Substitutions in a minibinder against mRNA interferase

The target is mRNA interferase from Mycobacteriaceae.

Target sequence: MGRTGLIWRGEVYHVDLGQPIGHEPAFRRPAVVVSVDILNNGPGGLVVVVPITTAGYGLRSHVELEPASSGLGHTSYARCDQLRVVSVERLSSRQGMISPEQMQAIDQALRFVLDL

Starting binder sequence: GEEELIEFLRKIMLHPPPENPEIRERLADAFNRIMEKGRFSPEDLEEMFEAFLKGDYERFEELAKR

The predicted pose of the binder on its target:
């Protein structure tokens, strides 16, 4: 049974960010969708995500996320320098949505990382 | 620059791949490899897009490693 429903920019999902299918263990962690919605729901079946972790290093590429609306249980950080393209099939349970202010901060961090 | 690579990614994401989920994984891995190394040839991106349209994913992956 495939995933149904739309994927929205700013949504937080648990995502399998581990190695390809094979001998290495699956690795799941929260990630925020940063690709635009026309691509998220487009025919390619691919999205761009930024992994979220609890370790903060004060880097310009790392954006602090508040726990409330995102579904995260504690202060966390979106590591924009570690953005990845993943198949939509790697997205599992939806955890929530980050705030517009946090998404704007991610926009700025991505522009920095991508030299835009 | 990165704008050319981003536009290339956008074009791939808007194009339907074969149904096989393993092909989506190979495309994602190739893109992530290019993003990680941070350099590319515009000629290689054009050849990659042609390979993608032909379904020649082995050639696509080979070009992504350069």
């Amino acid at each position: 049974m495939g995933r149904t429903g739309l994927i929205w920019r700013g949504e937080v999902y648990h995502v399998d960010l581990g190695q390809p299918i094979g001998h290495e263990p699956a690795f799941r962690r929260p990630a925020v969708v940063v690709s635009v919605d026309i691509l998220n729901n487009g025919p390619g079946g691919l999205v761009v995500v930024v992994p979220i972790t609890t370790a903060g290093y004060g880097l310009r590429s790392h954006v602090e996320l508040e726990p409330a609306s995102s579904g995260l249980g504690h202060t966390s950080y979106a590591r924009c320098d570690q953005l990845r393209v993943v198949s939509v099939e790697r997205l599992s349970s939806r955890q929530g949505m980050i705030s517009p202010e946090q998404m704007q901060a991610i926009d700025q961090a991505l522009r920095f990382v991508l030299d835009l | 620059g990165e704008e050319e690579l981003i536009e290339f990614l956008r074009k791939i994401m808007l194009h339907p791949p074969p149904e096989n989920p393993e092909i989506r994984e190979r495309l994602a891995d190739a893109f992530n490899r290019i993003m990680e190394k941070g350099r590319f040839s515009p000629e290689d991106l054009e050849e990659m897009f042609e390979a993608f349209l032909k379904g020649d994913y082995e050639r696509f992956e080979e070009l992504a490693k350069r």

All structures and effects on binding described here are computed, and none has been tested by experiment.

Mutant 1. In the predictions, p.Phe31Ile appears to compromise binding. Phe31, in the binder's second helix, rests against target Val85. The mutant cannot be placed reliably on the target, so its contacts are unknown, but the smaller, branched isoleucine may cover this hydrophobic spot less well. The starting design stays.

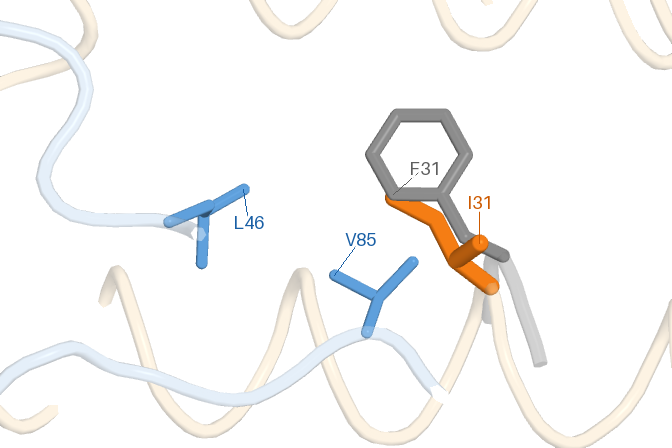
Close-up of p.Phe31Ile, with the old side chain in gray, the new one in orange, and target Leu46 and Val85 in blue. The close-ups each come from a single predicted structure, whose polar contacts are dashed; the discussion ignores those that don't recur across predictions.

Mutant 2. Should the binder carry p.Leu14Phe, its affinity is expected to fall sharply. Leu14, in the first helix, meets target Leu39, and with phenylalanine the binding mode becomes uncertain. Both side chains are hydrophobic, which suggests that the trouble lies in the ring's size or shape. Leu14 is retained.

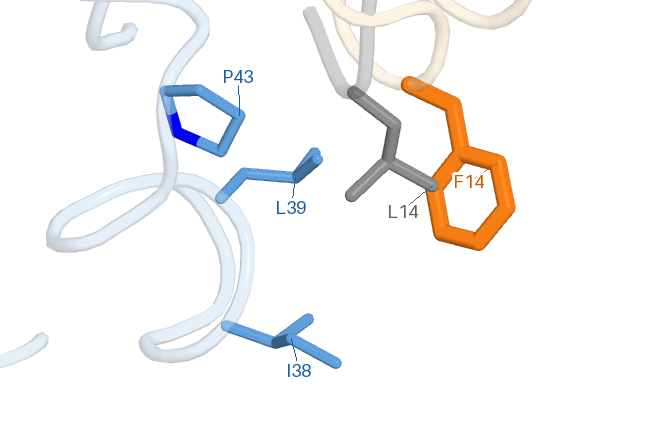
The p.Leu14Phe substitution beside target Ile38, Leu39 and Pro43.

Mutant 3. Modeling estimates that p.His15Tyr greatly diminishes binding. His15, in the loop after the binder's first helix, only grazes target Pro43 and Gly44, and the mutant yields no dependable complex. Such light contacts do not explain so large a loss. Histidine stays.

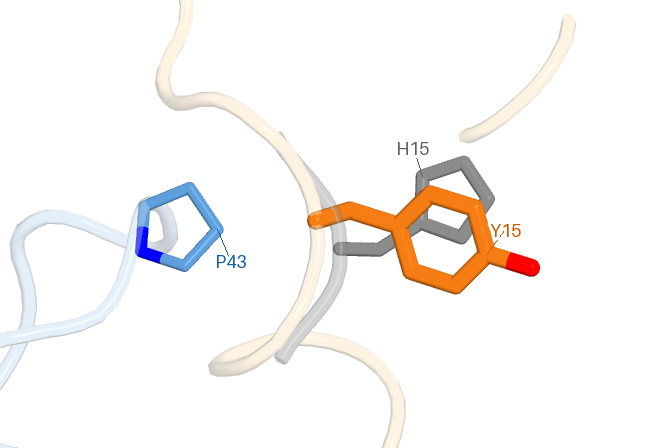
The p.His15Tyr substitution near target Pro43.

Mutant 4. After p.Arg24His, the binder is predicted to bind more loosely. Arg24, in the second helix, lies against target Gly45 and forms a salt bridge with target Glu89. The mutant's placement is unresolved, but a short, mostly uncharged histidine probably gives up the bridge without offering anything in return. The substitution is dropped.

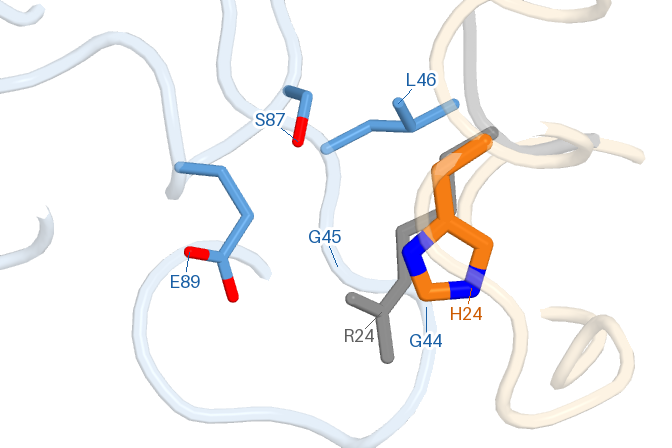
The p.Arg24His substitution with target Gly45, Leu46, Ser87 and Glu89.

Mutant 5. Checked in silico, p.Ala28Trp looks like a major downgrade. Ala28, in the second helix, touches target Val85, and no trustworthy arrangement emerges with tryptophan. Where a methyl group already reaches the target, there is probably little room for a double ring. Ala28 remains.

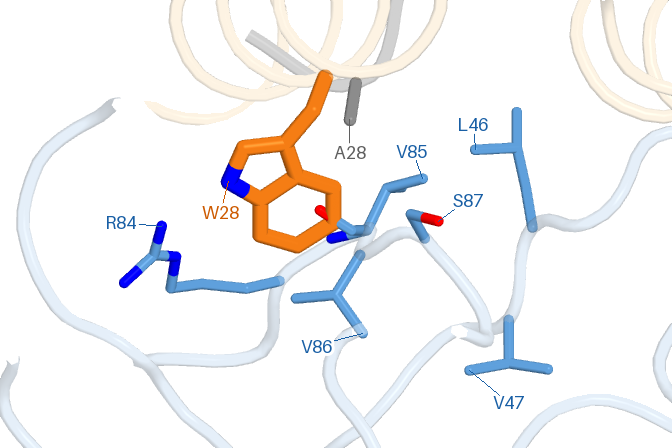
The p.Ala28Trp mutant laid onto the earlier design's pose, with target Leu46, Val47 and Arg84 through Ser87.

Mutant 6. Grafting p.Pro17Ala onto the best design so far improves its predicted grip. Pro17, in the binder's loop, sits against target Gly44. Alanine keeps that contact and adds a backbone-to-backbone hydrogen bond with target Pro43. Proline has no amide hydrogen and restricts the backbone, so replacing it plausibly lets the two loops pair. Ala17 is carried forward.

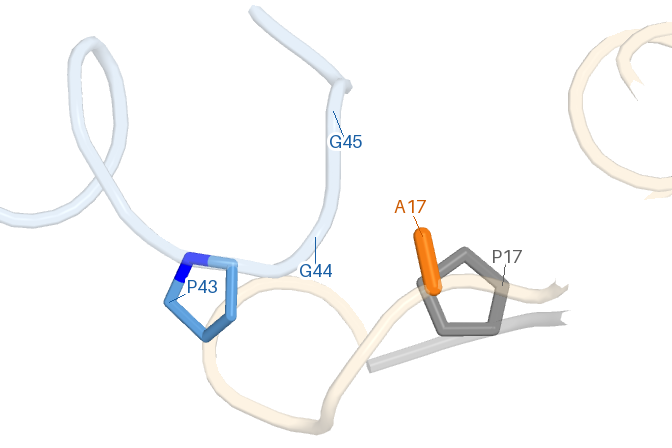
The p.Pro17Ala substitution alongside target Pro43, Gly44 and Gly45.

Mutant 7. Modeled again, now with Ala17 present, p.Phe31Ile appears to compromise binding. This time isoleucine can be seen contacting target Val85, just as phenylalanine does. Touching the same residue does not guarantee an equal fit, and the ring may bury more surface or better support the binder's fold. Phe31 stays.

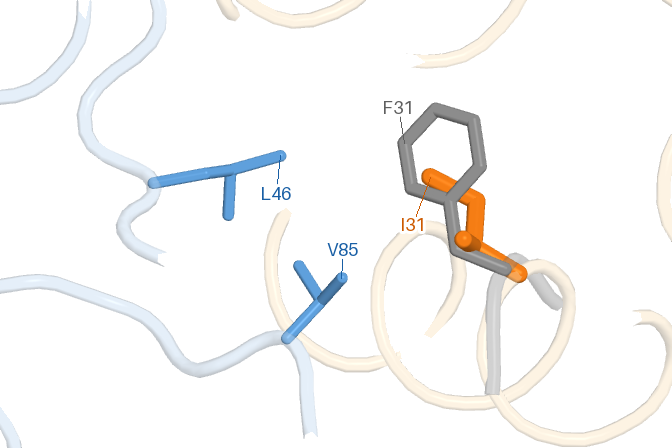
The p.Phe31Ile substitution next to target Leu46 and Val85.

Mutant 8. Should the binder carry p.Glu46Asp, its computed affinity holds about steady. Neither residue makes lasting contact with the target from this position in the third helix. Shortening a side chain away from the interface while keeping its charge would be expected to matter little. The substitution is not adopted.

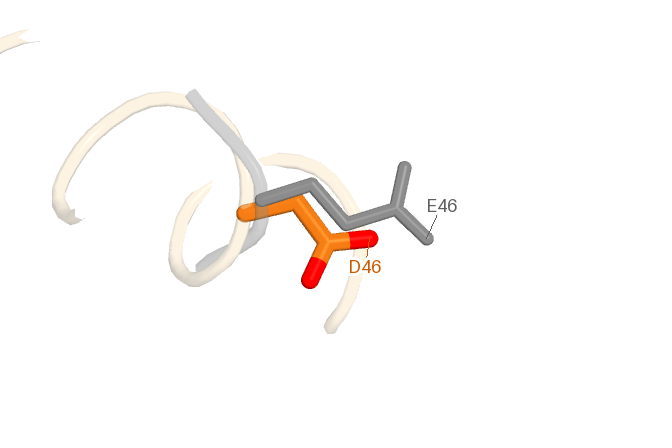
The p.Glu46Asp substitution, with no target residue near enough to draw.

Mutant 9. The model estimates that p.Ala17Ile severely weakens binding. Ala17 contacts target Gly44 and bonds through its backbone to target Pro43, whereas the mutant finds no convincing position. Isoleucine also has an amide hydrogen, so that feature alone seems insufficient, and its branching close to the backbone may crowd the paired loops. Alanine is kept.

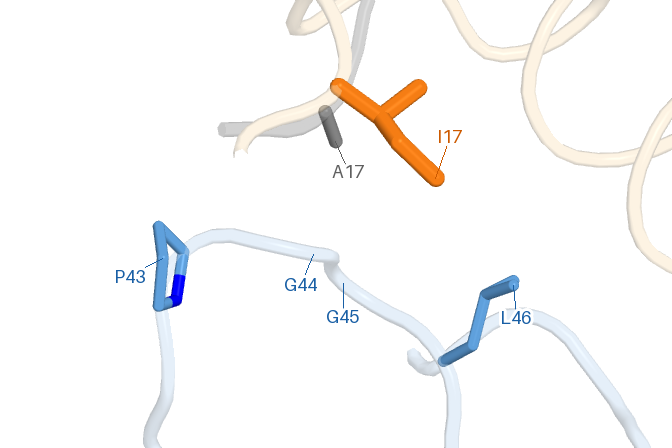
The p.Ala17Ile substitution with target Pro43 through Leu46.

Mutant 10. After p.Arg24Leu, the binder is predicted to bind tighter. Arginine's salt bridge to target Glu89 disappears, but leucine keeps the contact with target Gly45 and also meets target Leu46 and Ser87. Exposed salt bridges often contribute little because water competes for both charges, and the new nonpolar packing probably more than repays the loss. The more polar histidine presumably cannot make that trade. Leu24 joins Ala17 in the best design so far.

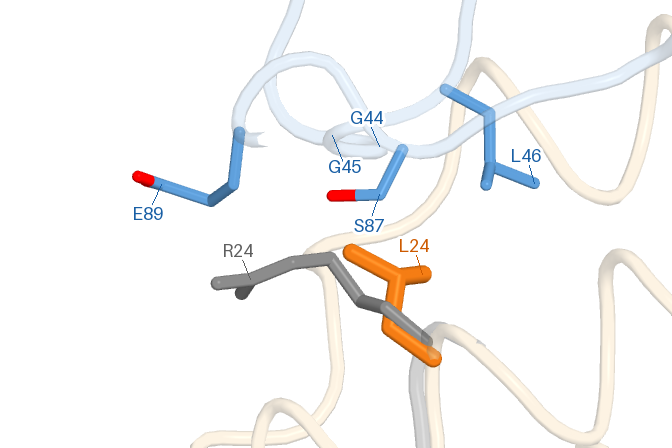
The p.Arg24Leu substitution among target Gly45, Leu46, Ser87 and Glu89.

Mutant 11. In silico, p.Asn32Tyr looks like a large step down. Asn32, in the second helix, nestles against target Arg84 and Val85 and hydrogen bonds to the Val85 backbone. The mutant's contacts cannot be assigned, but a bulky phenol is unlikely to reproduce the bond made by a short amide. Asn32 stays.

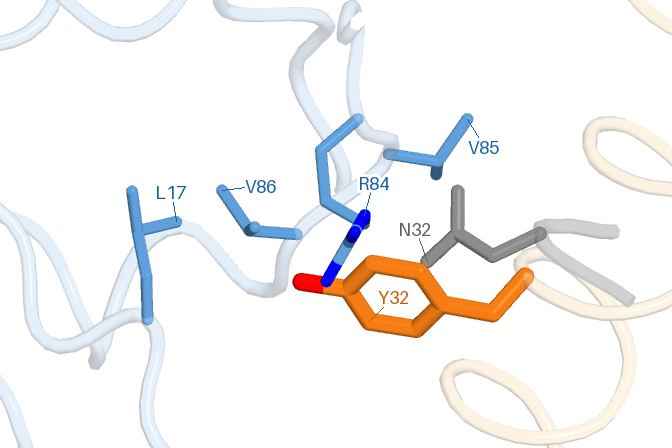
The p.Asn32Tyr mutant overlaid on the earlier design's pose, with target Leu17, Arg84, Val85 and Val86.

Mutant 12. Introducing p.Asn32Gln into the best design so far greatly loosens its modeled grip. Glutamine offers the same amide as asparagine, one carbon farther out, yet gives no reliable complex. This suggests that the hydrogen bond to target Val85 and the fit against target Arg84 depend on exact reach as well as chemistry. Asparagine is retained.

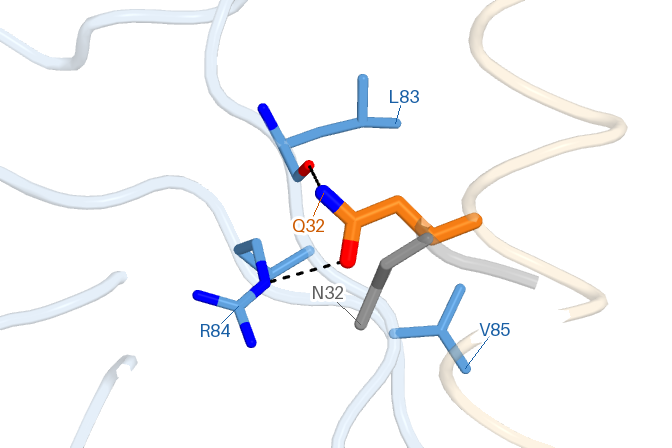
The p.Asn32Gln substitution near target Leu83, Arg84 and Val85.

Mutant 13. In the predictions, p.Ala28Trp, now combined with Ala17 and Leu24, appears to impair binding heavily. Alanine's contact with target Val85 again gives way to an uncertain binding mode. Gains elsewhere apparently do not relieve the crowding inferred here, and Ala28 stays.

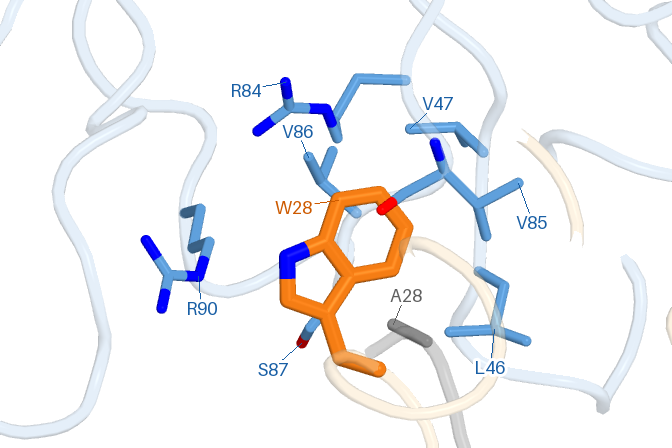
The p.Ala28Trp mutant superimposed on the earlier design's pose, with target Leu46, Val47, Arg84 through Ser87, and Arg90.

Mutant 14. Should the binder carry p.Pro16Tyr, its affinity is expected to drop steeply. In the best design so far, loop residue Pro16 merely brushes target Pro43, and the mutant cannot be positioned with confidence. The contacts leave the loss unexplained, although proline may help shape the loop for its neighbors. Pro16 is kept.

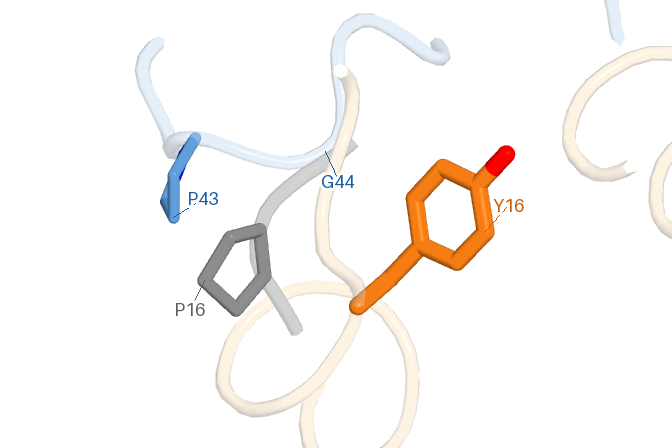
The p.Pro16Tyr substitution beside target Pro43 and Gly44.

Mutant 15. Modeling estimates that p.Glu2Met boosts binding. Glu2, at the start of the first helix, hardly reaches target Leu114, while methionine settles against it. A flexible, nonpolar side chain is a more natural partner for leucine than a carboxylate is, which probably accounts for the gain. Met2 is carried forward with Ala17 and Leu24.

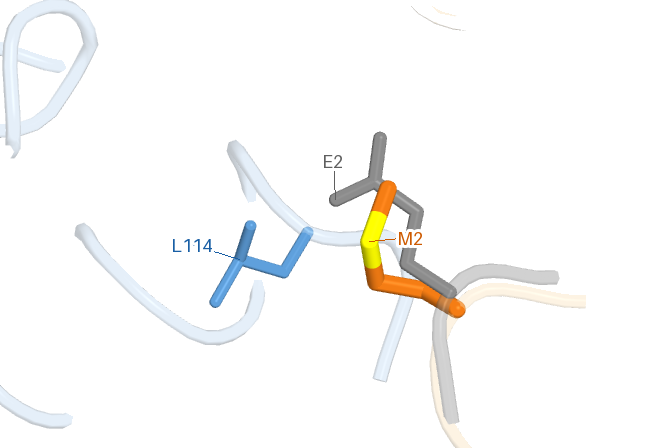
The p.Glu2Met substitution with target Leu114.

Mutant 16. After p.Glu3Arg, the binder is predicted to bind much as before. Both residues lean on target Leu116 from the first helix. Since reversing the charge changes little, the contact may rely on the hydrocarbon stem that each side chain has. Glu3 remains.

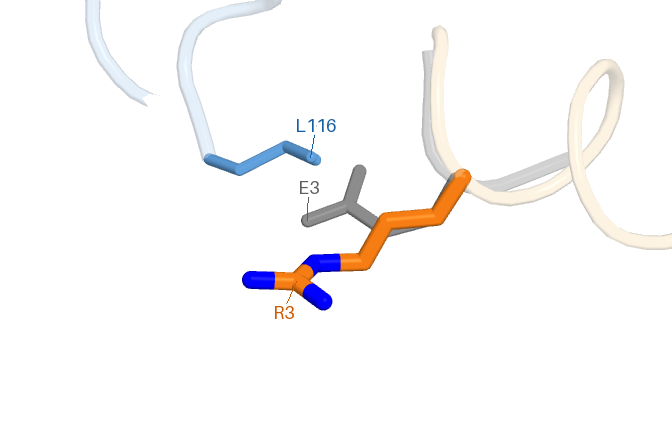
The p.Glu3Arg substitution with target Leu116.

Mutant 17. Checked by computation, p.Asn32Phe looks like a severe downgrade. Asn32 contacts target Arg84 and Val85, while the mutant has no well-defined placement. A phenylalanine side chain cannot hydrogen bond to the Val85 backbone and may also be too large, in keeping with the tyrosine and glutamine results. Asn32 stays.

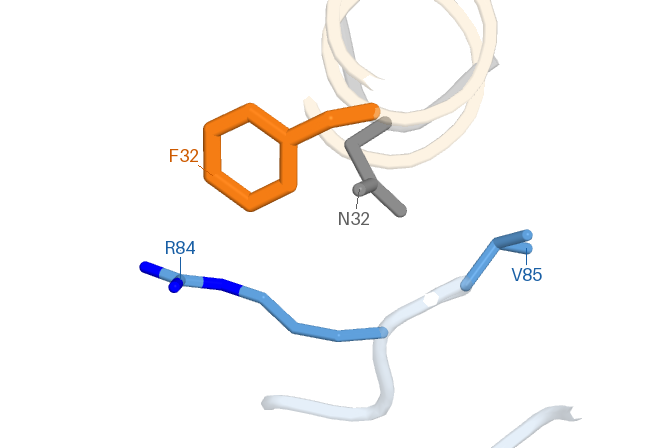
The p.Asn32Phe mutant laid onto the earlier design's pose, with target Arg84 and Val85.

Mutant 18. Grafting p.Arg10Asn onto the best design so far loosens its predicted grip. Arg10, in the first helix, lies against target Leu39, which asparagine scarcely reaches. Arginine's long stem probably supplies nonpolar contact that a short polar residue cannot. Arg10 is retained.

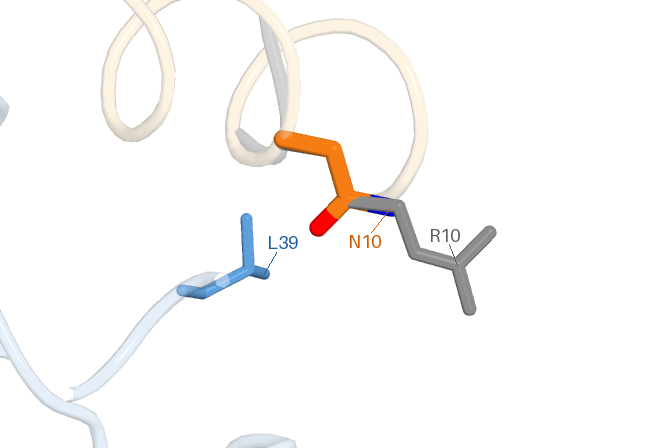
The p.Arg10Asn substitution near target Leu39.

The best design overall carries p.Glu2Met/p.Pro17Ala/p.Arg24Leu. It is predicted to bind far better than the starting design, and its interface is modeled with confidence.

Final binder sequence: GMEELIEFLRKIMLHPAPENPEILERLADAFNRIMEKGRFSPEDLEEMFEAFLKGDYERFEELAKR

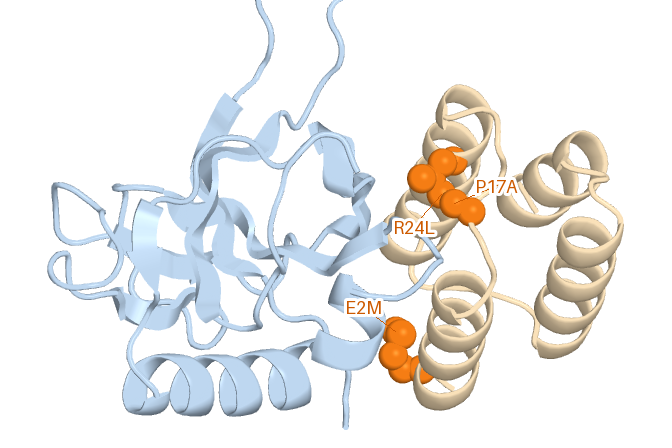
The whole final complex, with the target in pale blue, the binder in pale orange, and the side chains that differ from the start as orange spheres.

The predictions favor a binder that covers the target's hydrophobic residues with two helices and pairs with its backbone through the loop between them. On the binder's first helix, side chains need nonpolar surface and enough reach. Met2 meets target Leu114, Glu3 and Ile6 meet target Leu116, and Leu9 meets target Val85. Arg10, Met13 and Leu14 gather around target Leu39, with Met13 extending to target Leu46 and Val47.

In and beside the binder's loop, backbone geometry appears to matter most. Met13 and His15 form backbone hydrogen bonds with target Gly44, and Ala17 forms one with target Pro43. The predictions favor keeping His15 and Pro16, and prefer a small alanine at position 17 to either proline or isoleucine.

On the binder's second helix, they favor an aliphatic Leu24 against target Gly45 and Leu46, while Glu25, which is never varied, keeps a salt bridge to target Arg90. Around target Val85 they favor a small Ala28, an aromatic Phe31 and the short amide of Asn32.

The changes to avoid, by these predictions, are bulky aromatics at binder positions 14, 15, 16, 28 and 32, a longer amide at 32, histidine at 24, and the smaller asparagine at 10 or isoleucine at 31.